Researcher: How does a nanobody grip a site where aromatic and aliphatic side chains sit beside a charged arginine and exposed loop backbone? The target is a bacterial alpha/beta hydrolase family protein.

Target sequence: MWLAGFSFGSYISIAHARQLDAAALISVAPPVGRWPFDALALPGCPWLVVQGENDEVVDPQAVFDFVERLESKPVLIRMPDTGHFFHRRLMDLRGAVRHAIRGWLPPPREVT

Starting nanobody: QVQLQESGGGLVQAGGSLRLSCAASERISSLFAVGWFRQAPGREREFLAQIVWSPDFRYYAESVKDRTTISRDNAKNTVYLEMNNLNADDTGIYFCAAARDDPGLYERFYDYWGQGTQVTVSS

Backbone model:
Amino acid sequence: MWLAGFSFGSYISIAHARQLDAAALISVAPPVGRWPFDALALPGCPWLVVQGENDEVVDPQAVFDFVERLESKPVLIRMPDTGHFFHRRLMDLRGAVRHAIRGWLPPPREVT
Amino acid sequence: QVQLQESGGGLVQAGGSLRLSCAASERISSLFAVGWFRQAPGREREFLAQIVWSPDFRYYAESVKDRTTISRDNAKNTVYLEMNNLNADDTGIYFCAAARDDPGLYERFYDYWGQGTQVTVSS
């Protein structure tokens, strides 16, 4: 099972990823400066974090610093010229996520 | 603008309970969260509890989580705070606050504030 969350939803999905035995986790615009992310039990699975560099709700630097402090770092995508709601950037977000997780998907011929 | 009105304060005996209400002037479902704070004499205002409307998520300050419950009644447009096993350190002015966007745990991100209700715990 894969978990994904946006903003506050990313705090909830990170907090429960280990309990739910998540196979992968995608966190978009996690509100690091607003909730105690350092107190969370970290996921034990492949983990992608996506953060807009012009986010007007979540301090991007707080997200980048949080990721940098982790011993087992997630993949971090920093999206330039991108706010909290990814206005006019949703296709870029989809493309970035698909590209980053491509190696986590089983190849079709290996599914035999 | 959202107006908030706290009620249920007053004098309480040590070991007793408080039950506070926060009534809102518009549908609470249009808000992200409602929180409770308190200010003891001579101290800074402190976060106690928050309820997020959708999803229904509740968060409590560590110092009070074992004896505190936040709840809501959608039909009455009201959020409640219940705290048990009170002691003198619980004396203060209790405020409810509301936010349209995720305020996290920080009072500066709450947009609307009630006037507060006094709770006094006697021994």

Modeller: It has to cover greasy surface while satisfying polar groups. The target presents Phe8, Tyr11 and Ile12 on helical structure, and Pro31, Gly33, Arg34, Trp35 and Pro36 in loops. Numbering is sequential along each chain, with no antibody scheme. Every structure and every effect on binding here comes from computation rather than experiment.

Researcher: Each step modifies the working design, the best so far. In the model, does the binder swap F109Y tighten or loosen the complex?

Modeller: Neither; the modelled complex is about as stable. Phe109, in CDR3, lies against the target's Arg34, and tyrosine does the same. The hydroxyl brings no evident advantage, so Phe109 stays.

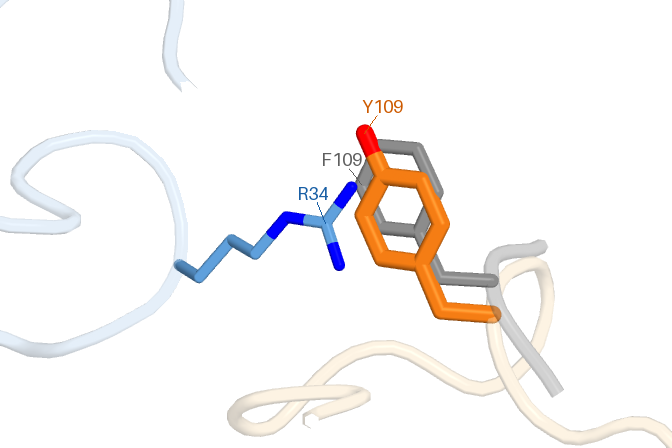
F109Y beside Arg34, with the old side chain gray, the new one orange and target residues blue. Dashes in these pictures mark polar contacts in a single prediction; the description keeps to bonds found in a majority of the models.

Researcher: Is there any predicted binding benefit from D102S?

Modeller: None. It's a liability. Asp102 in CDR3 touches the target's Phe8 and Trp35, hydrogen-bonds to Trp35 and makes a backbone hydrogen bond with Arg34. With serine, the binder has no reliable placement. A shorter, uncharged side chain probably cannot sustain that arrangement, and Asp102 remains.

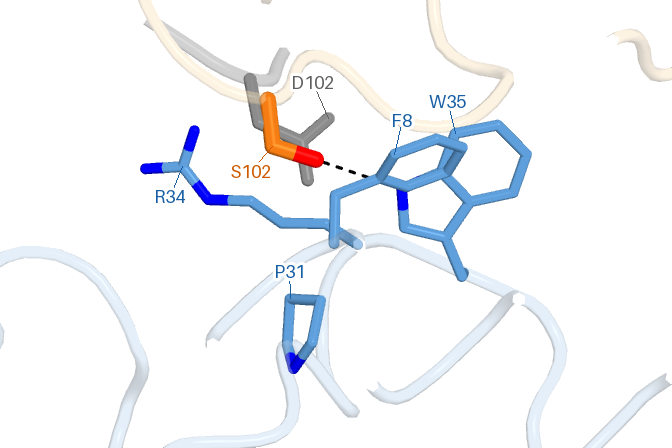
D102S with target residues Phe8, Pro31, Arg34 and Trp35.

Researcher: Is the computed effect of L105I on affinity positive, negative or null?

Modeller: Positive. Either residue at this CDR3 position pairs its backbone with that of the target's Arg34 and rests against Trp35 and Pro36. With isoleucine, the binder's neighbouring Tyr106 also reaches the target's Gly33. Branching nearer the backbone may settle the loop into a better fit. Ile105 joins the working design.

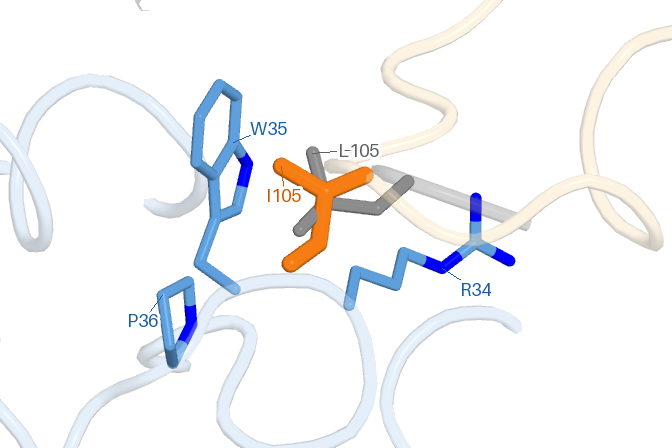
L105I with target residues Arg34, Trp35 and Pro36.

Researcher: Does F57Y leave predicted binding intact?

Modeller: Yes, essentially untouched. Phe57 in CDR2 spans the target's Phe8, Ile12 and Trp35, and tyrosine preserves those contacts. The shared ring seems to be what suits this hydrophobic patch. Phe57 is kept.

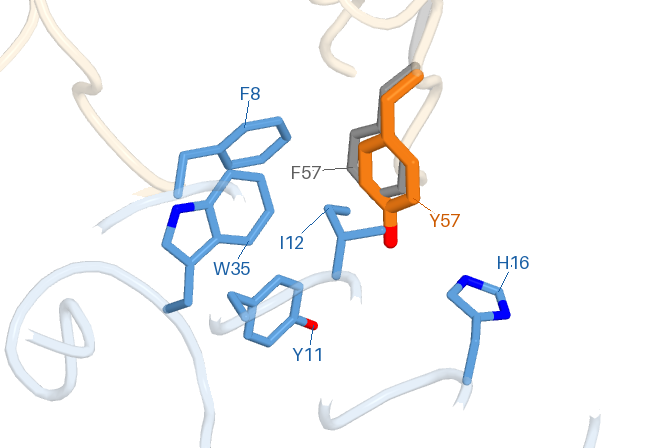
F57Y with target residues Phe8, Tyr11, Ile12, His16 and Trp35.

Researcher: Does the F32V variant enhance binding in the model?

Modeller: No, it sharply reduces modelled binding. Phe32 in CDR1 meets the target's Phe8, while the valine variant cannot be positioned with confidence. Valine likely lacks the reach and flat face for that contact between rings, so the swap is dropped.

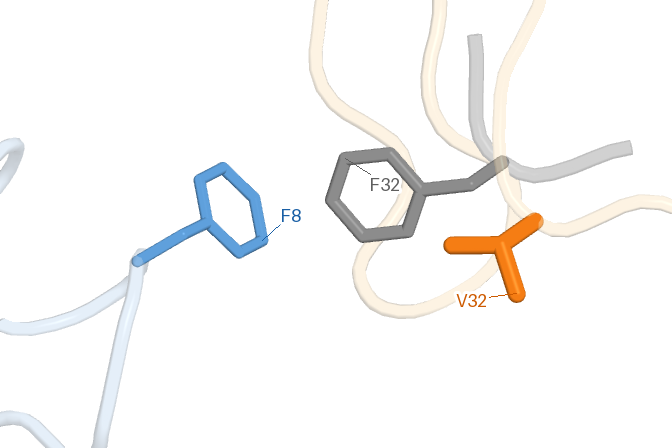
F32V beside the target's Phe8.

Researcher: Do W53L and Y106V together tighten or loosen the modelled complex?

Modeller: They tighten it in the prediction. Position 53 in CDR2 has no consistent target contact as either tryptophan or leucine. In CDR3, Val106 keeps Tyr106's contact with the target's Arg34 but gives up Gly33, and the binder's Pro55 loses touch with Phe8. These contacts don't explain the gain, and neither swap can be credited alone. Both are carried forward.

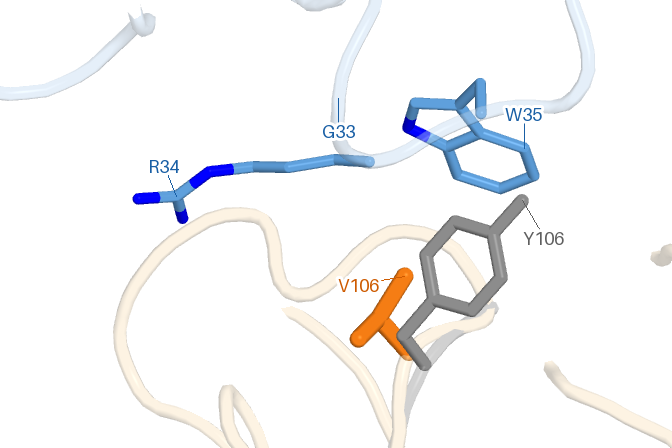
Y106V with target residues Gly33, Arg34 and Trp35.

Researcher: Any predicted benefit from pairing Y59F with F109L?

Modeller: No benefit, no harm. Tyr59 in CDR2 lies against the target's Trp35, and phenylalanine there also reaches Pro36. Leu109 maintains Phe109's contact with Arg34. The added contact brings no net gain for the pair, and neither swap is adopted.

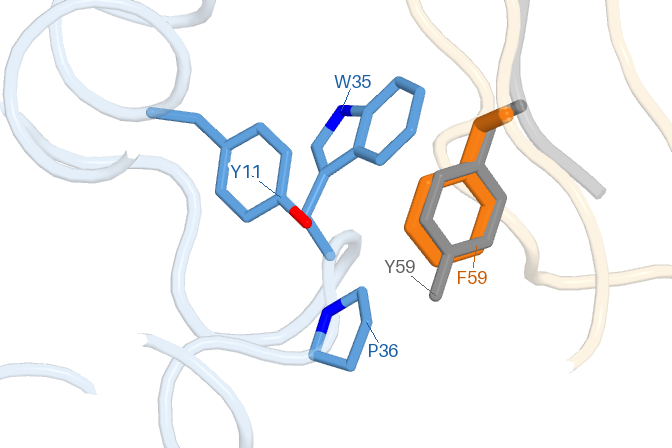
Y59F with target residues Tyr11, Trp35 and Pro36.

Researcher: On the present working design, is the computed effect of F109Y positive, negative or null?

Modeller: Null. Either ring still sits against the target's Arg34. The changes nearby at binder positions 105 and 106 have apparently created no use for the hydroxyl, so Phe109 stays.

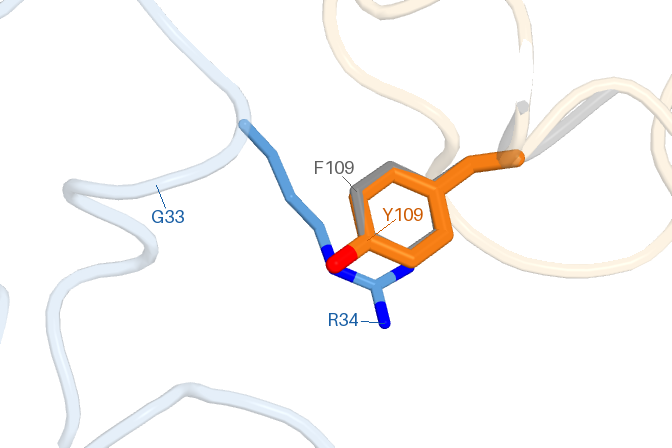
F109Y with target residues Gly33 and Arg34.

Researcher: Does P103R leave modelled binding intact?

Modeller: No, it severely impairs predicted binding. Pro103 in CDR3 only grazes the target's Arg34, yet arginine leaves the complex without a dependable structure. Proline may hold the loop in shape, and a positive charge near Arg34 could also be repelled. Pro103 is retained.

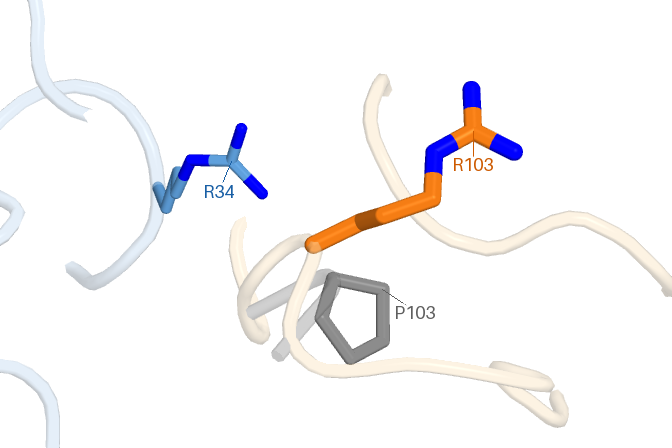
P103R beside the target's Arg34.

Researcher: Does combining F32V and G104V enhance predicted binding?

Modeller: No, the prediction is far weaker. Phe32 normally contacts the target's Phe8, and Gly104 in CDR3 just brushes Arg34 and Trp35. The double variant has no trustworthy pose and is set aside. F32V was already very damaging alone, so this says little about Val104.

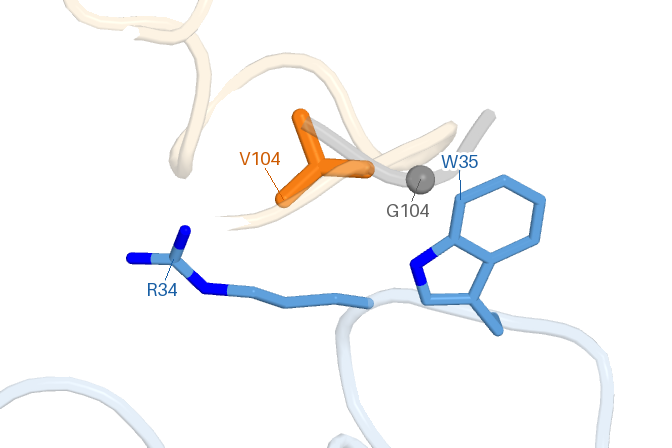
G104V with target residues Arg34 and Trp35.

Researcher: Does F109L by itself tighten or loosen the modelled complex?

Modeller: Neither; it is about unchanged. Leucine reaches the target's Arg34 as phenylalanine does, which suggests that this contact needs no aromatic ring. With nothing gained, the working design keeps Phe109.

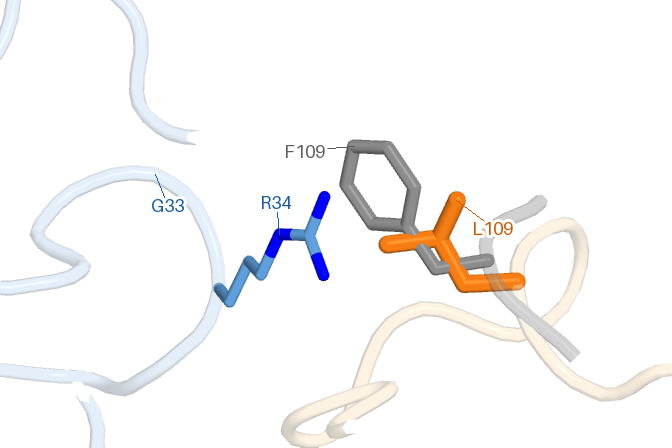
F109L with target residues Gly33 and Arg34.

Researcher: Any computed binding benefit from I105Y?

Modeller: None. It's a major liability. Ile105 fits against the target's Trp35 and Pro36 while its backbone bonds to Arg34, and tyrosine yields no convincing placement. A space that accepts leucine and favors isoleucine may be too tight for a long, rigid ring. Ile105 stays.

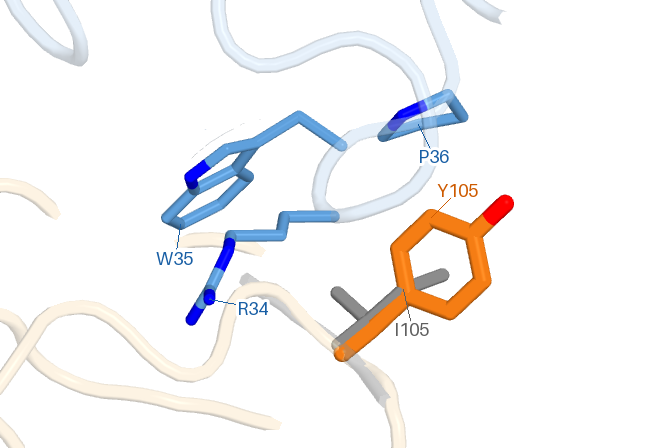
I105Y with target residues Arg34, Trp35 and Pro36.

Researcher: Is the predicted effect of F109V on affinity positive, negative or null?

Modeller: Negative. Valine makes only glancing contact with the target's Arg34, where phenylalanine, tyrosine and leucine all lie against it. This position appears to need a side chain long enough to reach the arginine, so Phe109 remains.

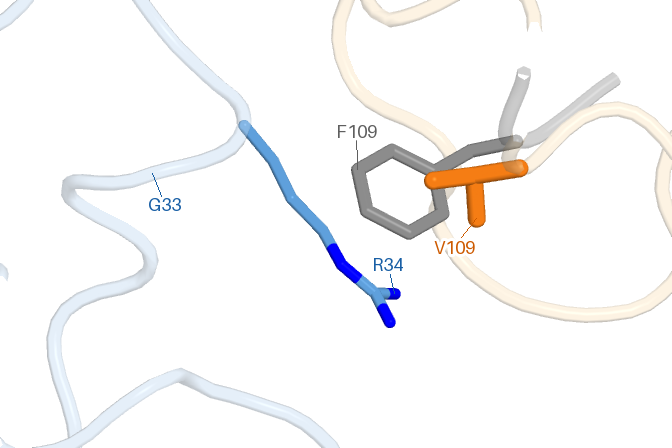
F109V with target residues Gly33 and Arg34.

Researcher: Do D102E and I105V together leave predicted binding intact?

Modeller: No, they impair it greatly. Asp102 and Ile105 both hydrogen-bond to the target's loop and both touch Trp35. Lengthening the first and shortening the second leaves the binder's position uncertain. This step cannot apportion the blame, and neither swap is kept.

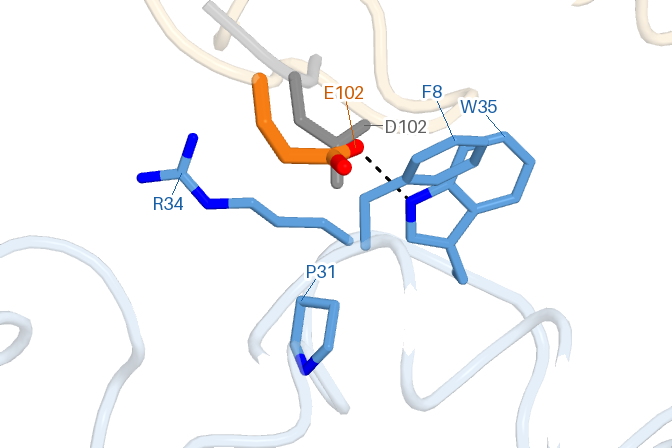
D102E with target residues Phe8, Pro31, Arg34 and Trp35.

Researcher: Does D102E alone enhance modelled binding?

Modeller: No, it greatly reduces it, again with no reliable pose in the model. Glutamate keeps the charge, but its extra methylene probably displaces the carboxylate from where Asp102 fits among the target's Phe8, Arg34 and Trp35. This swap suffices to account for the previous loss, leaving Val105's own effect unknown. Asp102 stays.

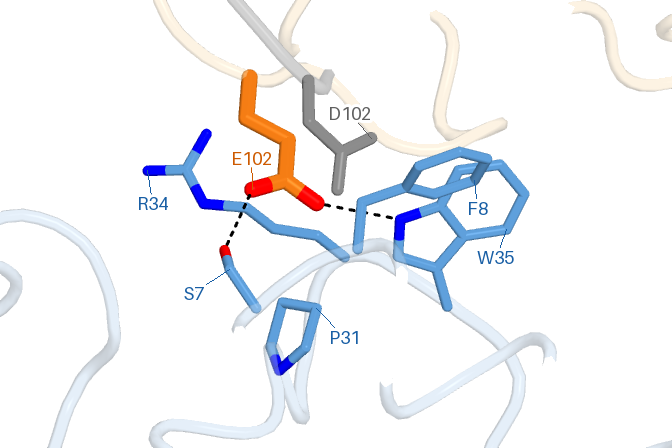
D102E with target residues Ser7, Phe8, Pro31, Arg34 and Trp35.

Researcher: In the model, does Q50M tighten or loosen the complex?

Modeller: It tightens the modelled complex. Gln50 in CDR2 lies against the target's Trp35, and methionine keeps that partner. It trades a polar amide for a flexible, nonpolar thioether of similar length, which plausibly suits the indole ring better and costs less to remove from water. Met50 enters the working design.

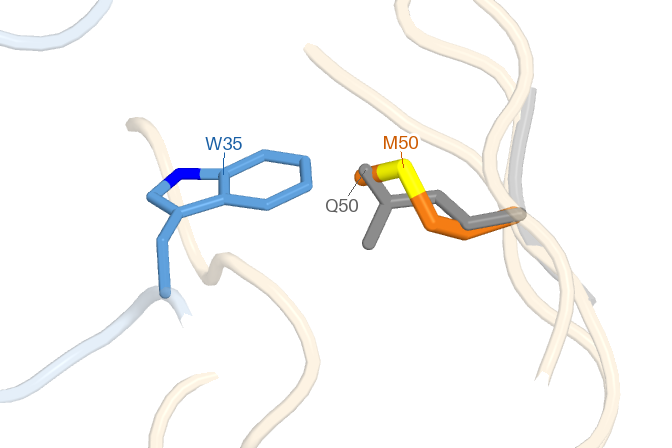
Q50M beside the target's Trp35.

Researcher: Any predicted benefit from G104A with I105L?

Modeller: None. The pair is a serious liability. Gly104 skims the target's Arg34 and Trp35, next to where Ile105 engages the same loop, and the variant gives no credible pose. Leu105 made its contacts in the starting design, so suspicion falls on alanine, which may crowd the site or restrict the backbone. That is unproven without G104A alone. Both swaps are dropped.

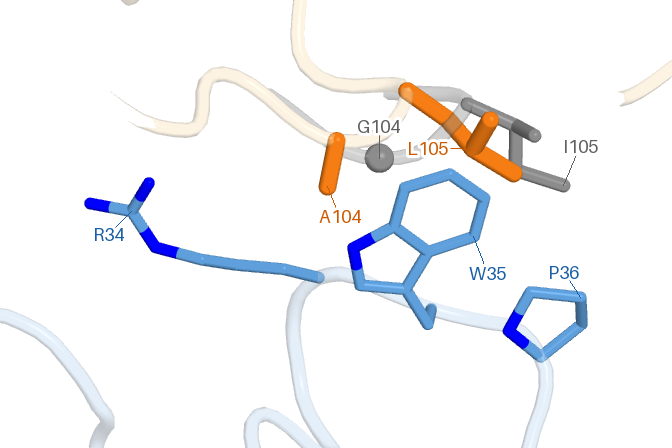
G104A and I105L with target residues Arg34, Trp35 and Pro36.

Researcher: Is the computed effect of D102L on affinity positive, negative or null?

Modeller: Strongly negative, and the binder can no longer be placed reliably. Leucine branches like aspartate, but its side chain cannot hydrogen-bond to the target's loop around Trp35. Together with serine and glutamate, this suggests that the position needs both aspartate's length and its carboxylate. Asp102 is retained.

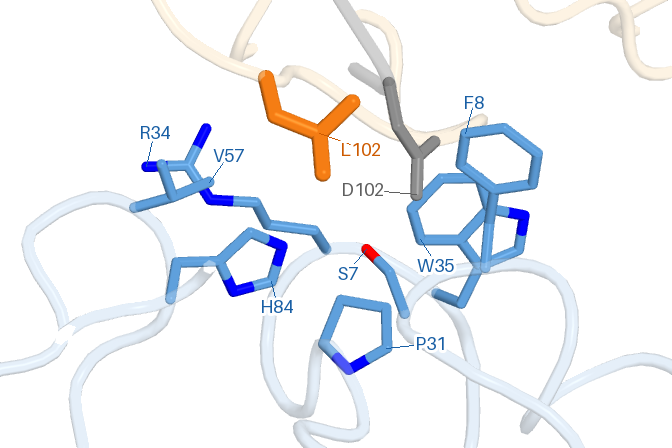
D102L with target residues Ser7, Phe8, Pro31, Arg34, Trp35, Val57 and His84.

Researcher: Which design comes out best overall?

Modeller: The one carrying Q50M, W53L, L105I and Y106V. Its predicted binding is far better than that of the start, though the modelled interface is only moderately certain.

Final nanobody: QVQLQESGGGLVQAGGSLRLSCAASERISSLFAVGWFRQAPGREREFLAMIVLSPDFRYYAESVKDRTTISRDNAKNTVYLEMNNLNADDTGIYFCAAARDDPGIVERFYDYWGQGTQVTVSS

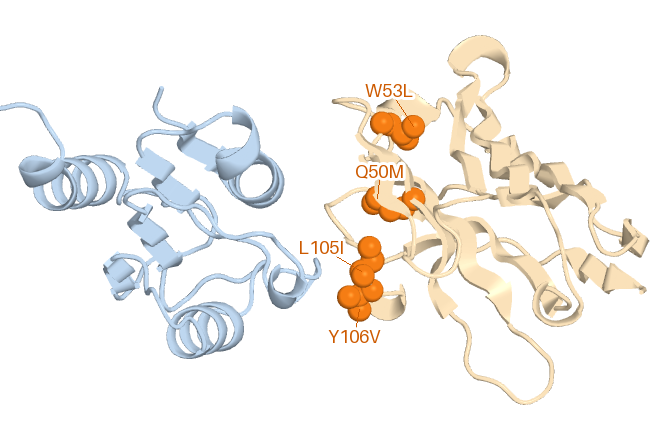
The whole final complex, with the target pale blue, the binder pale orange and side chains that differ from the start as orange spheres.

Researcher: What does this target want from a binder?

Modeller: The predictions favor nonpolar cover for the target's Phe8 and Trp35, with precise hydrogen bonding to its loop at Arg34 and Trp35. On the binder, Phe32 supplies a ring against Phe8, and phenylalanine or tyrosine at 57 bridges Phe8, Ile12 and Trp35. Val52 and Tyr59 add to that cover, and methionine is preferred to glutamine at 50, beside Trp35.

In CDR3, the predictions favor Asp102 for hydrogen bonding, followed by Pro103 and, less certainly, Gly104. Isoleucine is the best residue tried at 105, against the target's Trp35 and Pro36. Val106 is favored along with Leu53, their separate contributions unknown, and position 109 can reach the target's Arg34 with phenylalanine, tyrosine or leucine. The predictions argue against shrinking 32 or 109 to valine, placing arginine at 103 or tyrosine at 105, and replacing Asp102, even with a residue of the same charge.